# Mutating a helical minibinder against an HxlR-type protein

A tryptophan stands out at the target site, its broad ring set among smaller hydrophobic side chains and a scattering of charges. The target is an HTH hxlR-type domain-containing protein, and the binder is a 65-residue minibinder. All structures and changes in binding here are computed predictions, not measurements.

Target sequence: MGEGNFERVKPLSPDMFAPGCPSNLTPFRIGDKWAGLVVQCLEEGPRRFSELRVPLRGVTSKVLTETLRALERDGMITRTAYDETPPRVEYELTSLGRTLFEPMEACRKWAAEHLPELVAAREAYPG

Starting binder: MSRRERLARIVEEILEDFRDIFDRMIDEIVAQVESPRLRRIVREILKQVRSIMLSAMYQAFMEEL

Here is the predicted structure of the unmutated complex.
């Protein structure tokens, strides 16, 4: 009965994020490279650990576990362990976690809109 | 260096500038917190939020490249 919701969630694509996105170009100064990507992976519903690994290319199991634990500690996701054979564990955004999409979209829109101006300013700067 | 590689470096530098802006805002918010223990907690939460926002900006920038 509880599995119907999970079966309706679209599978995550291995191409969901650009190749080399955070692991290749993300400097040490961005901080936790994976938390924002995990939040995006959970937008359409709950996911298992193995499902999250599909689009998160290059993440190790240790790092993904640490990322999920931090998000859970901060109240952004919940972890649910179903008593099944074999046991099933899923992660899902809380209502608080879903509030992140509004500021994320604002940041995304601003960045996409202004990149040409930002590049032009940097190229014009004398030093 | 290819044009794409040069643009990617510009994007990384822009993101570092925004990280510094977020860090200064975090410092200001944290300074208003009286408890040293709570300061550490608030800082940890805001740094995670910062990382989420920078990741969203990064993805948008790279899609425009």
């Amino acid at each position: 009965m509880g599995e119907g919701n999970f079966e309706r969630v679209k599978p995550l694509s291995p191409d969901m994020f650009a190749p080399g996105c955070p692991s290749n170009l993300t400097p040490f100064r961005i901080g936790d490279k994976w938390a924002g990507l995990v939040v995006q992976c959970l937008e359409e519903g709950p996911r298992r650990f193995s499902e999250l690994r599909v689009p998160l290319r290059g993440v190790t199991s240790k790092v993904l576990t640490e990322t999920l634990r931090a998000l859970e500690r901060d109240g952004m996701i919940t972890r649910t362990a179903y008593d099944e054979t074999p046991p099933r564990v899923e992660y899902e955004l809380t209502s608080l976690g879903r509030t992140l999409f509004e500021p994320m979209e604002a940041c995304r829109k601003w960045a996409a809109e202004h990149l040409p101006e930002l590049v032009a300013a940097r190229e014009a700067y004398p030093g | 260096m290819s044009r794409r590689e040069r643009l990617a470096r510009i994007v990384e530098e822009i993101l570092e500038d925004f990280r510094d802006i977020f860090d200064r805002m975090i410092d200001e918010i944290v300074a208003q917190v009286e408890s040293p223990r709570l300061r550490r907690i608030v800082r940890e939460i805001l740094k995670q939020v910062r990382s989420i926002m920078l990741s969203a900006m990064y993805q948008a920038f790279m899609e425009e490249l």

Each trial mutates the working design, the best so far, which is replaced only when a variant is predicted to improve on it. Mutated residues are always the binder's, and the partners they touch are the target's.

## Trial 1: A60G

Ala60 lies in helix 2 of the starting binder, which has no reliable placement on the target. Is A60G a predicted gain or loss for binding?

Result: Seemingly a large gain, and A60G is carried forward. The binder now docks, with Gly60 just grazing Arg108, Ala111 and Ala112. Removing the methyl group probably lets the two helices approach closely, outweighing glycine's usual cost to helix stability.

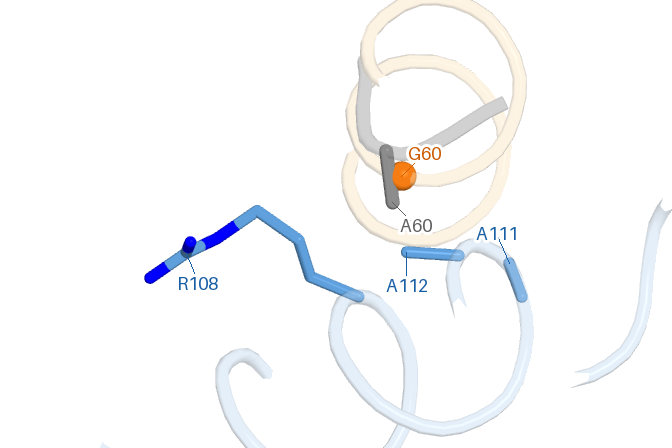
A60G beside target Arg108, Ala111 and Ala112, with the old side chain gray, the new one orange and the target's residues blue. Each close-up shows one of several predicted models, with close polar atoms joined by dashes; the description keeps to bonds found in a majority of the models.

## Trial 2: A56L/M62L

In helix 2, Ala56 rests on Met104 and Met62 on Gly20. Is A56L/M62L a weaker or stronger predicted partner for the target?

Result: Much weaker, it appears. The binder loses its defined placement. Leucine may be too bulky for the space beside Met104, though M62L could also be responsible.

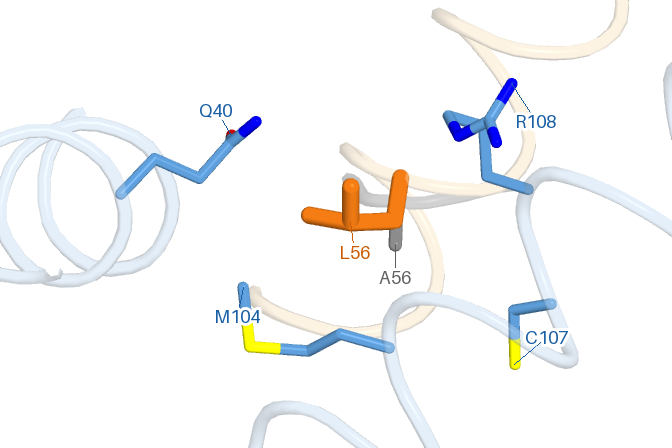
A56L with target Gln40, Met104, Cys107 and Arg108.

## Trial 3: I14Q

Ile14, in helix 1, lies against Leu118 and Arg122. How is predicted binding affected by I14Q?

Result: Very negatively. Gln14 keeps only Leu118. Binder Ile10 and Glu13 pick up contacts, but binder Asp17 loses its salt bridge to Arg122, and binder Ser51 its hydrogen bond to Ile30's backbone. A polar amide probably suits this greasy patch poorly.

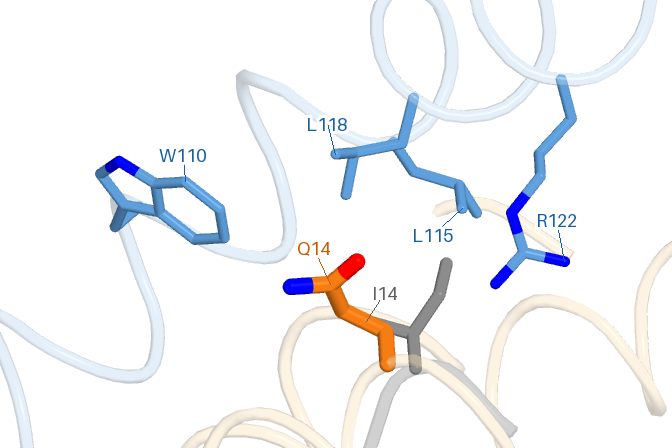
I14Q with target Trp110, Leu115, Leu118 and Arg122.

## Trial 4: D17N/M57F/Q59A/M62V

Asp17, in helix 1, forms a salt bridge with Arg122. In helix 2, Met57 contacts Cys107 and Trp110, Gln59 touches Leu37 and hydrogen-bonds to Gln40, and Met62 meets Gly20. Which better describes the modelled variant: a stronger binder than the working design, or a weaker one?

Result: A much weaker one, by prediction. Phe57 adds Ala111, but Asn17 only brushes Arg122, Ala59 gives up Leu37 and Gln40, and Val62 has no lasting partner. Losing the charge pair and hydrogen bond plausibly hurts, though no mutation is isolated.

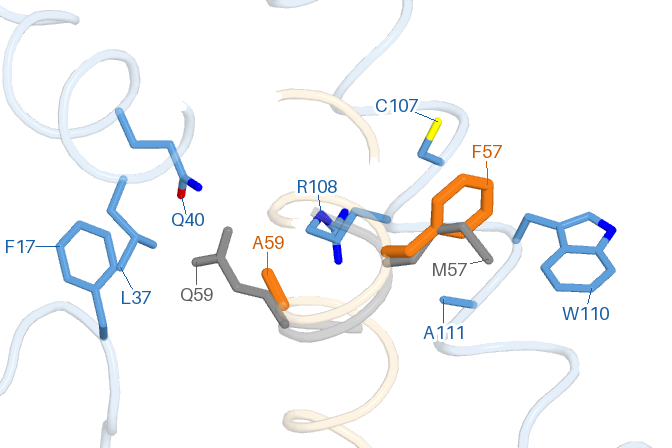
M57F and Q59A with target Leu37, Gln40, Cys107, Trp110 and Ala111.

## Trial 5: L7M/E63S

Leu7, in helix 1, touches Val119, while Glu63, in helix 2, forms a salt bridge with Arg108. Do you expect a gain or a loss from L7M/E63S?

Result: Seemingly neither; the prediction is a wash. Met7 still reaches Val119, Ser63 only skims Ala112, and binder Glu64 leaves Leu115. The lost salt bridge may be worth little, as is common near a helix end where water competes.

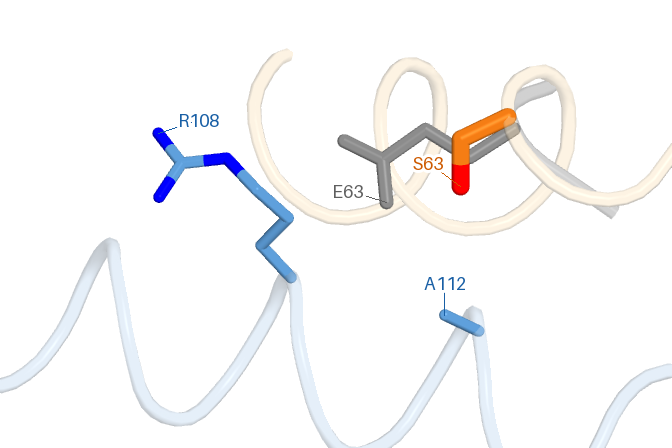
E63S with target Arg108 and Ala112.

## Trial 6: E12I/Q59N

Glu12, in helix 1, leans on Leu25, and Gln59 contacts Leu37 and Gln40. Is E12I/Q59N a weaker or stronger partner in the model?

Result: Far weaker, it appears, with no dependable docking prediction. Asparagine keeps the amide but is one carbon shorter, so it may fall short of Gln40. The share due to E12I is unknown.

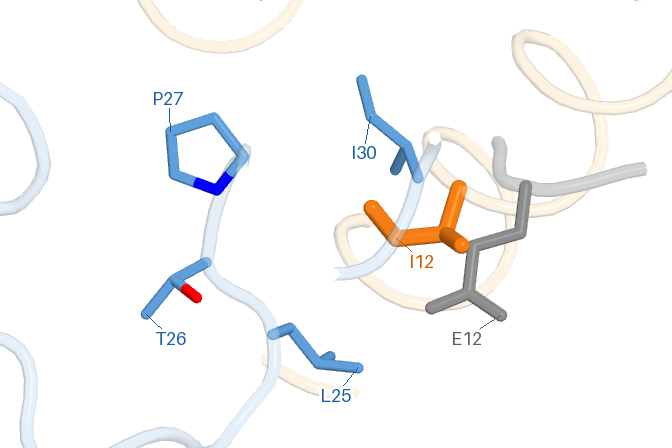
E12I with target Leu25, Thr26, Pro27 and Ile30.

## Trial 7: E16Q/M53W/G60W/F61G

Glu16, in helix 1, pairs with Arg29. In helix 2, Met53 covers Pro103, Met104 and Cys107; Gly60 skims Arg108, Ala111 and Ala112; and Phe61 lies on Ala111, Leu115 and Leu118. How do these mutations affect predicted binding?

Result: Very negatively. No trustworthy complex emerges. Tryptophan likely crowds position 60, where even alanine is disfavored, but added bulk at 53, the missing ring at 61 and the lost charge could all contribute.

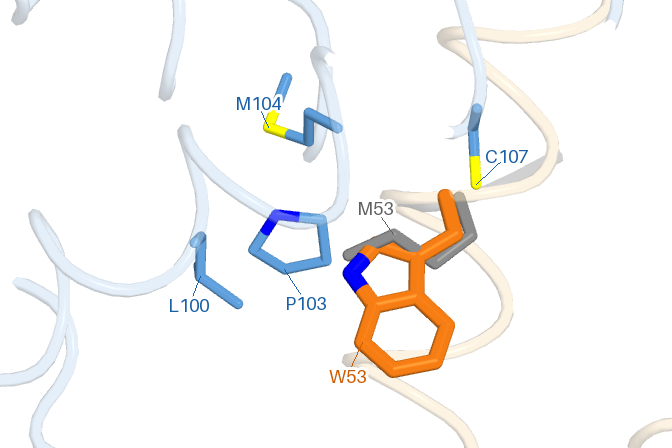
M53W with target Leu100, Pro103, Met104 and Cys107.

## Trial 8: S51N

Ser51, in helix 2, hydrogen-bonds to Ile30's backbone and touches Asp32. Which better describes the S51N variant: a stronger predicted binder or a weaker one?

Result: Neither; it is expected to bind about equivalently. Asn51 trades the hydrogen bond for contact with Gly31 and Asp32, and binder Ile10 reaches Val119. This target loop seems to accept either small polar residue.

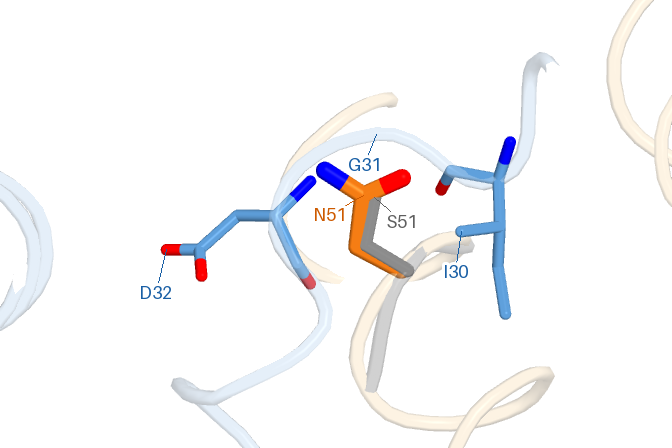
S51N with target Ile30, Gly31 and Asp32.

## Trial 9: E64Q

Glu64, at the end of helix 2, touches Ala112 and Leu115. Is E64Q a gain or a loss for computed binding?

Result: Seemingly neither. Gln64 keeps the same partners, which probably respond more to side-chain shape than to charge.

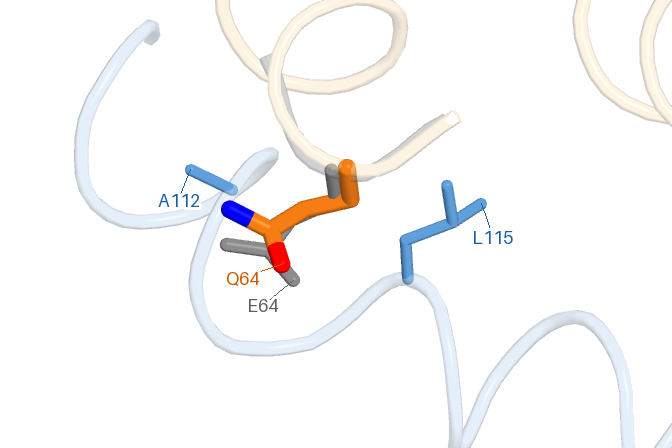
E64Q with target Ala112 and Leu115.

## Trial 10: R50L/I52R/F61Y/E63D

Along helix 2, Arg50 brushes Ile30 and Gly31; Ile52 sits against Ala35, Gly36 and Met104; Phe61 covers Ala111, Leu115 and Leu118; and Glu63 pairs with Arg108. Is this variant a weaker or stronger predicted partner?

Result: Much weaker, it appears. The binder docks differently: Leu50 meets Met104, Arg52 moves to Met16 and Phe17, Tyr61 meets Val119, and Asp63 loses steady contact. A long, charged arginine plausibly cannot occupy isoleucine's nonpolar seat, although the mutations act together.

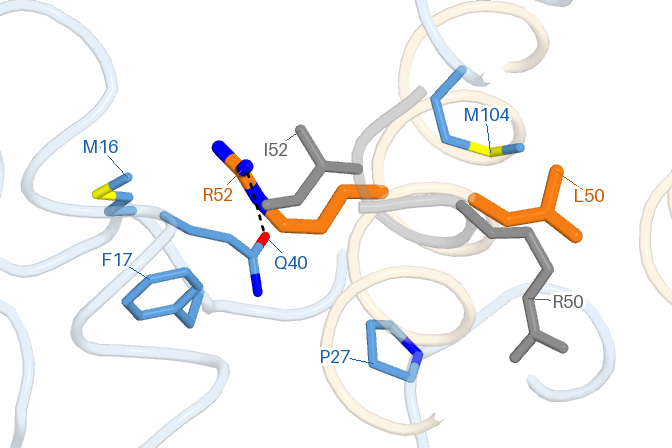
I52R and R50L with target Met16, Phe17, Pro27, Gln40 and Met104, the old binder laid onto the new pose.

## Trial 11: I45A/E64Q

In helix 2, Ile45 only grazes Asp74, while Glu64 touches Ala112 and Leu115. How is predicted binding affected by I45A/E64Q?

Result: Positively, and both mutations join the working design. Gln64 keeps its partners and hydrogen-bonds to Ala112's backbone, while Ala45 still grazes Asp74. Since E64Q alone is neutral, the gain seems to need I45A, alone or in combination, but position 45's contacts do not explain why.

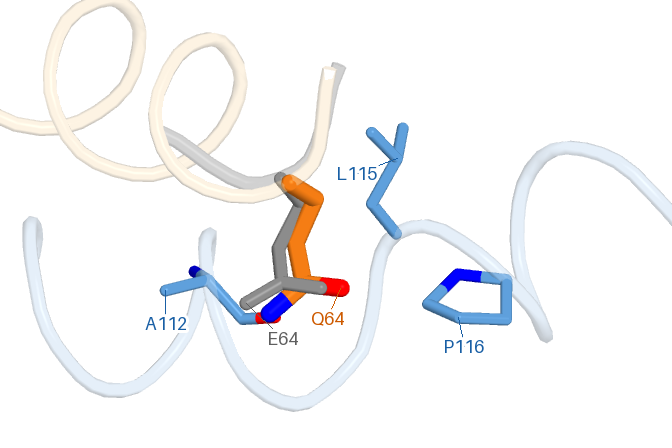
E64Q with target Ala112, Leu115 and Pro116.

## Trial 12: I10V/V11A/E12D/E13I

In helix 1, Ile10 touches Val119, Val11 touches Leu115, Glu12 touches Leu25, and Glu13 brushes Arg29 and Arg122. Which better describes this variant: a stronger predicted binder or a weaker one?

Result: A far weaker one, in the model. Val10 adds Leu118 and Arg122, and Ile13 leans on Arg122, but Ala11 nearly loses Leu115 and Asp12 only skims Thr26. Binder Asp17 loses its salt bridge, and binder Arg19 nears the like-charged Arg29. The shorter side chains may reseat helix 1 at the expense of its charge pairing.

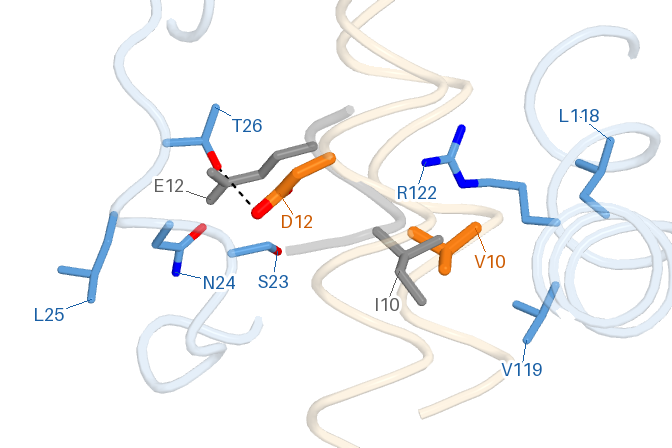
I10V and E12D with target Leu25, Thr26, Leu118, Val119 and Arg122.

## Trial 13: E44Y/I52V

In helix 2, Glu44 lightly touches Arg73 and Asp74, and Ile52 contacts Ala35, Gly36 and Met104. Is E44Y/I52V a predicted gain or loss?

Result: Seemingly a large loss. Tyr44 hydrogen-bonds to Arg73, and Val52 keeps isoleucine's partners. Binder Arg19 and Arg50 gain salt bridges to Asp32, while binder Glu16 leaves Arg29, and binder Ser51 and Leu54 leave Ile30. Valine may underfill its seat, or tyrosine may shift the helix; the contacts do not settle it.

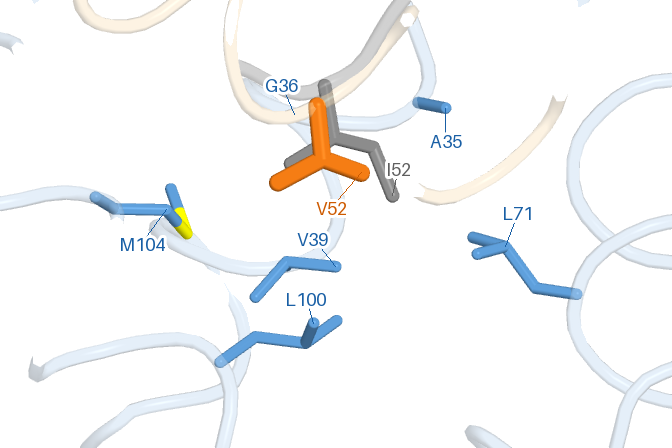
I52V with target Ala35, Gly36, Val39, Leu71, Leu100 and Met104.

## Trial 14: F61Y

Phe61, in helix 2, rests on Ala111, Leu115 and Leu118. Is F61Y a weaker or stronger predicted partner?

Result: Weaker, it appears. Tyr61 keeps Leu115 but shifts toward Pro116 and Val119. Binder Arg3 gains a salt bridge to Glu123, while binder Leu7 loses Val119, and binder Val11 and Leu65 lose Leu115. The hydroxyl probably fits poorly in this nonpolar hollow, displacing the ring and its neighbors.

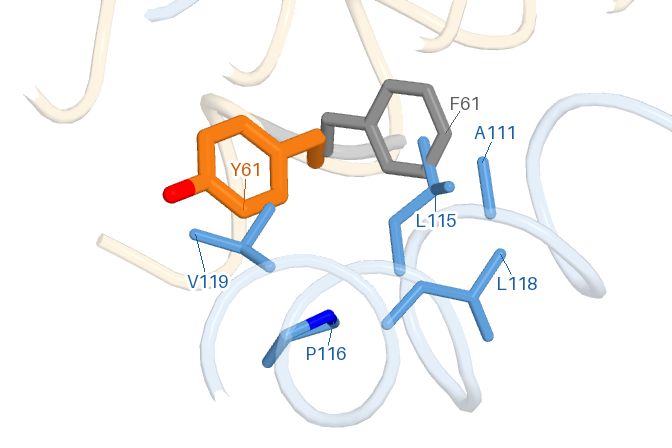
F61Y with target Ala111, Leu115, Pro116, Leu118 and Val119.

## Trial 15: M57F

Met57, in helix 2, lies against Cys107 and Trp110. How does M57F affect predicted binding?

Result: It doesn't, really. Phe57 adds Ala111 and binder Gln48 hydrogen-bonds to Asp74, while binder Glu12 and Tyr58 lose Leu25 and Pro22, respectively. Either large hydrophobic side chain seems to suit the tryptophan, so M57F is an unlikely sole cause of the loss in trial 4.

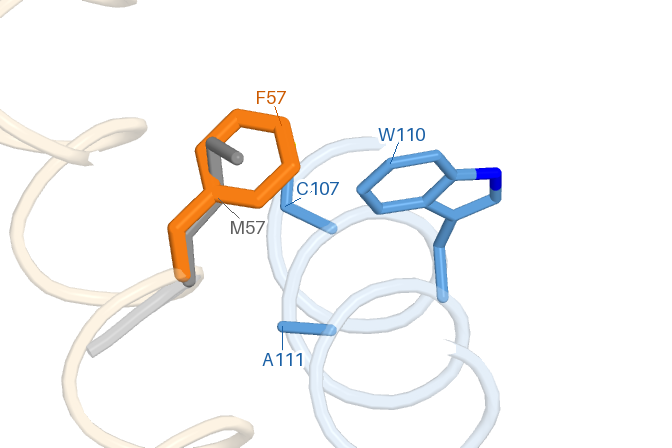
M57F with target Cys107, Trp110 and Ala111.

## Trial 16: V33I/E44A/S51N/M57F

Val33, in a binder loop, has no regular partner. In helix 2, Glu44 brushes Arg73 and Asp74, Ser51 hydrogen-bonds to the backbone at Ile30 and Asp32, and Met57 contacts Cys107 and Trp110. Which better describes the modelled variant: stronger or weaker than the working design?

Result: A stronger binder, by prediction, and all these mutations are carried forward. Ile33 stays clear of the target, Ala44 grazes Asp74, Asn51 meets Gly31 and Asp32, and Phe57 keeps methionine's partners. Binder Glu12 leaves Leu25, and binder Glu16 loses its salt bridge. E44A may ease repulsion from Asp74, but the contacts offer no clear explanation, and S51N and M57F are each neutral alone.

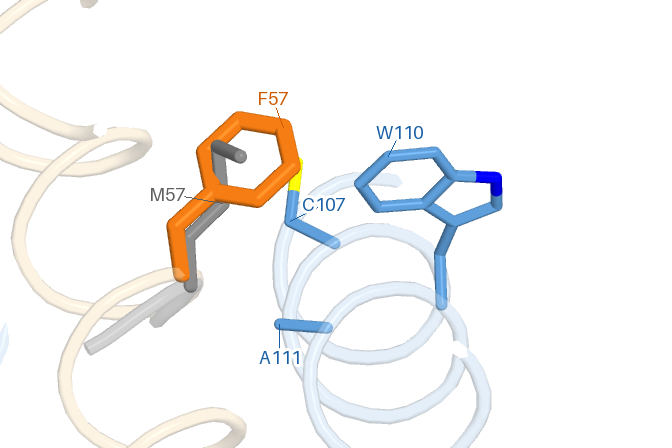
M57F beside target Cys107, Trp110 and Ala111.

## Trial 17: F57P

Phe57 contacts Cys107 and Trp110 from within helix 2. Is F57P a gain or a loss for predicted binding?

Result: Seemingly a large loss. Pro57 leaves Trp110 and only skims Cys107, Arg108 and Ala111. Binder Ile52 gains Val39, Leu71 and Leu100, but binder Met53 slips off Cys107 and binder Glu63 off Arg108. Proline offers less surface and lacks a backbone NH, so it probably both uncovers the tryptophan and distorts the helix.

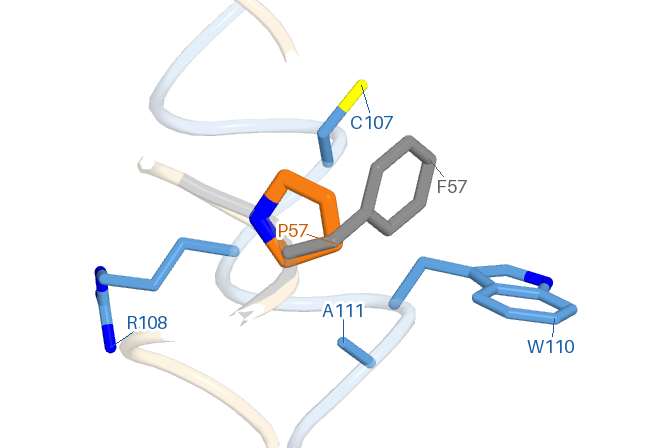
F57P with target Cys107, Arg108, Trp110 and Ala111.

## Trial 18: L7A/E13R/N51W/L65I

In helix 1, Leu7 touches Val119 and Glu13 brushes Arg122. Asn51 meets Gly31 and Asp32, and the terminal Leu65 grazes Leu115. Is this variant a weaker or stronger predicted partner?

Result: Far weaker, it appears. Ala7 loses Val119, Trp51 meets Gly31 and Lys33, and binder Phe61 reaches Trp110. Arg13 and Ile65 still only graze Arg122 and Leu115, respectively. Lost hydrophobic contact, bulk against the loop and neighboring positive charges are all plausible causes.

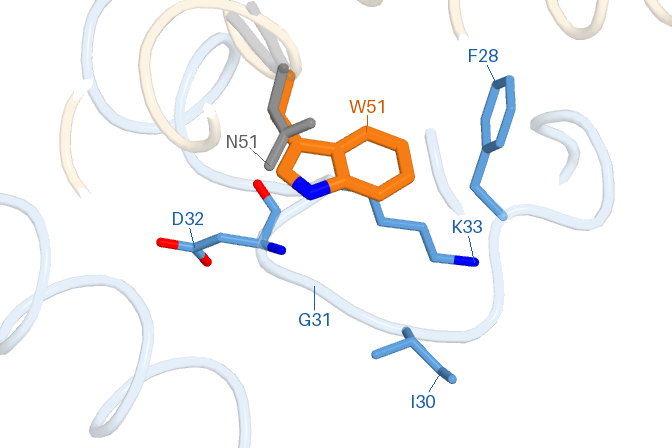
N51W with target Phe28, Ile30, Gly31, Asp32 and Lys33.

## The final design

The best design overall comes from trial 16 and carries V33I/E44A/I45A/S51N/M57F/A60G/E64Q. It has a confidently modelled interface and is predicted to bind far better than the start.

Final binder: MSRRERLARIVEEILEDFRDIFDRMIDEIVAQIESPRLRRIVRAALKQVRNIMLSAFYQGFMEQL

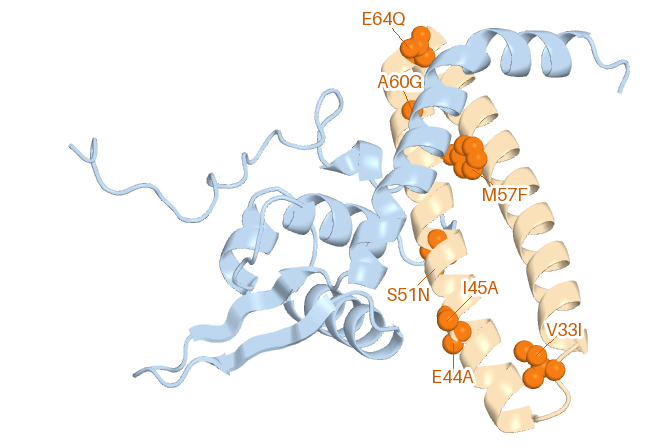
The whole final complex, with the target pale blue, the binder pale orange and side chains that differ from the start as orange spheres.

## What this target wants

The predictions favor a close, hydrophobic fit along binder helix 2. Ile52 and Met53 cover the area around target Met104, phenylalanine or methionine at 57 lies on target Trp110, and Phe61 sits on target Ala111, Leu115 and Leu118. Between them, glycine is clearly preferred to alanine at 60, and a small residue probably suits 56.

In helix 1, they favor hydrophobic residues at 7, 10, 11 and especially 14, facing target Leu115, Leu118 and Val119, with binder Phe18 against target Trp110.

Among polar contacts, binder Asp17 with target Arg122 and binder Gln59 with target Gln40 look worth keeping, though neither is tested alone. Serine or asparagine serves at binder position 51, and the salt bridges from binder Glu16 and Glu63 appear dispensable.

The predictions disfavor glutamine at 14, proline at 57 and tyrosine at 61. On the weaker evidence of combined mutations, they also discourage bulk at 51, 53, 56 and 60, and a charge at 52.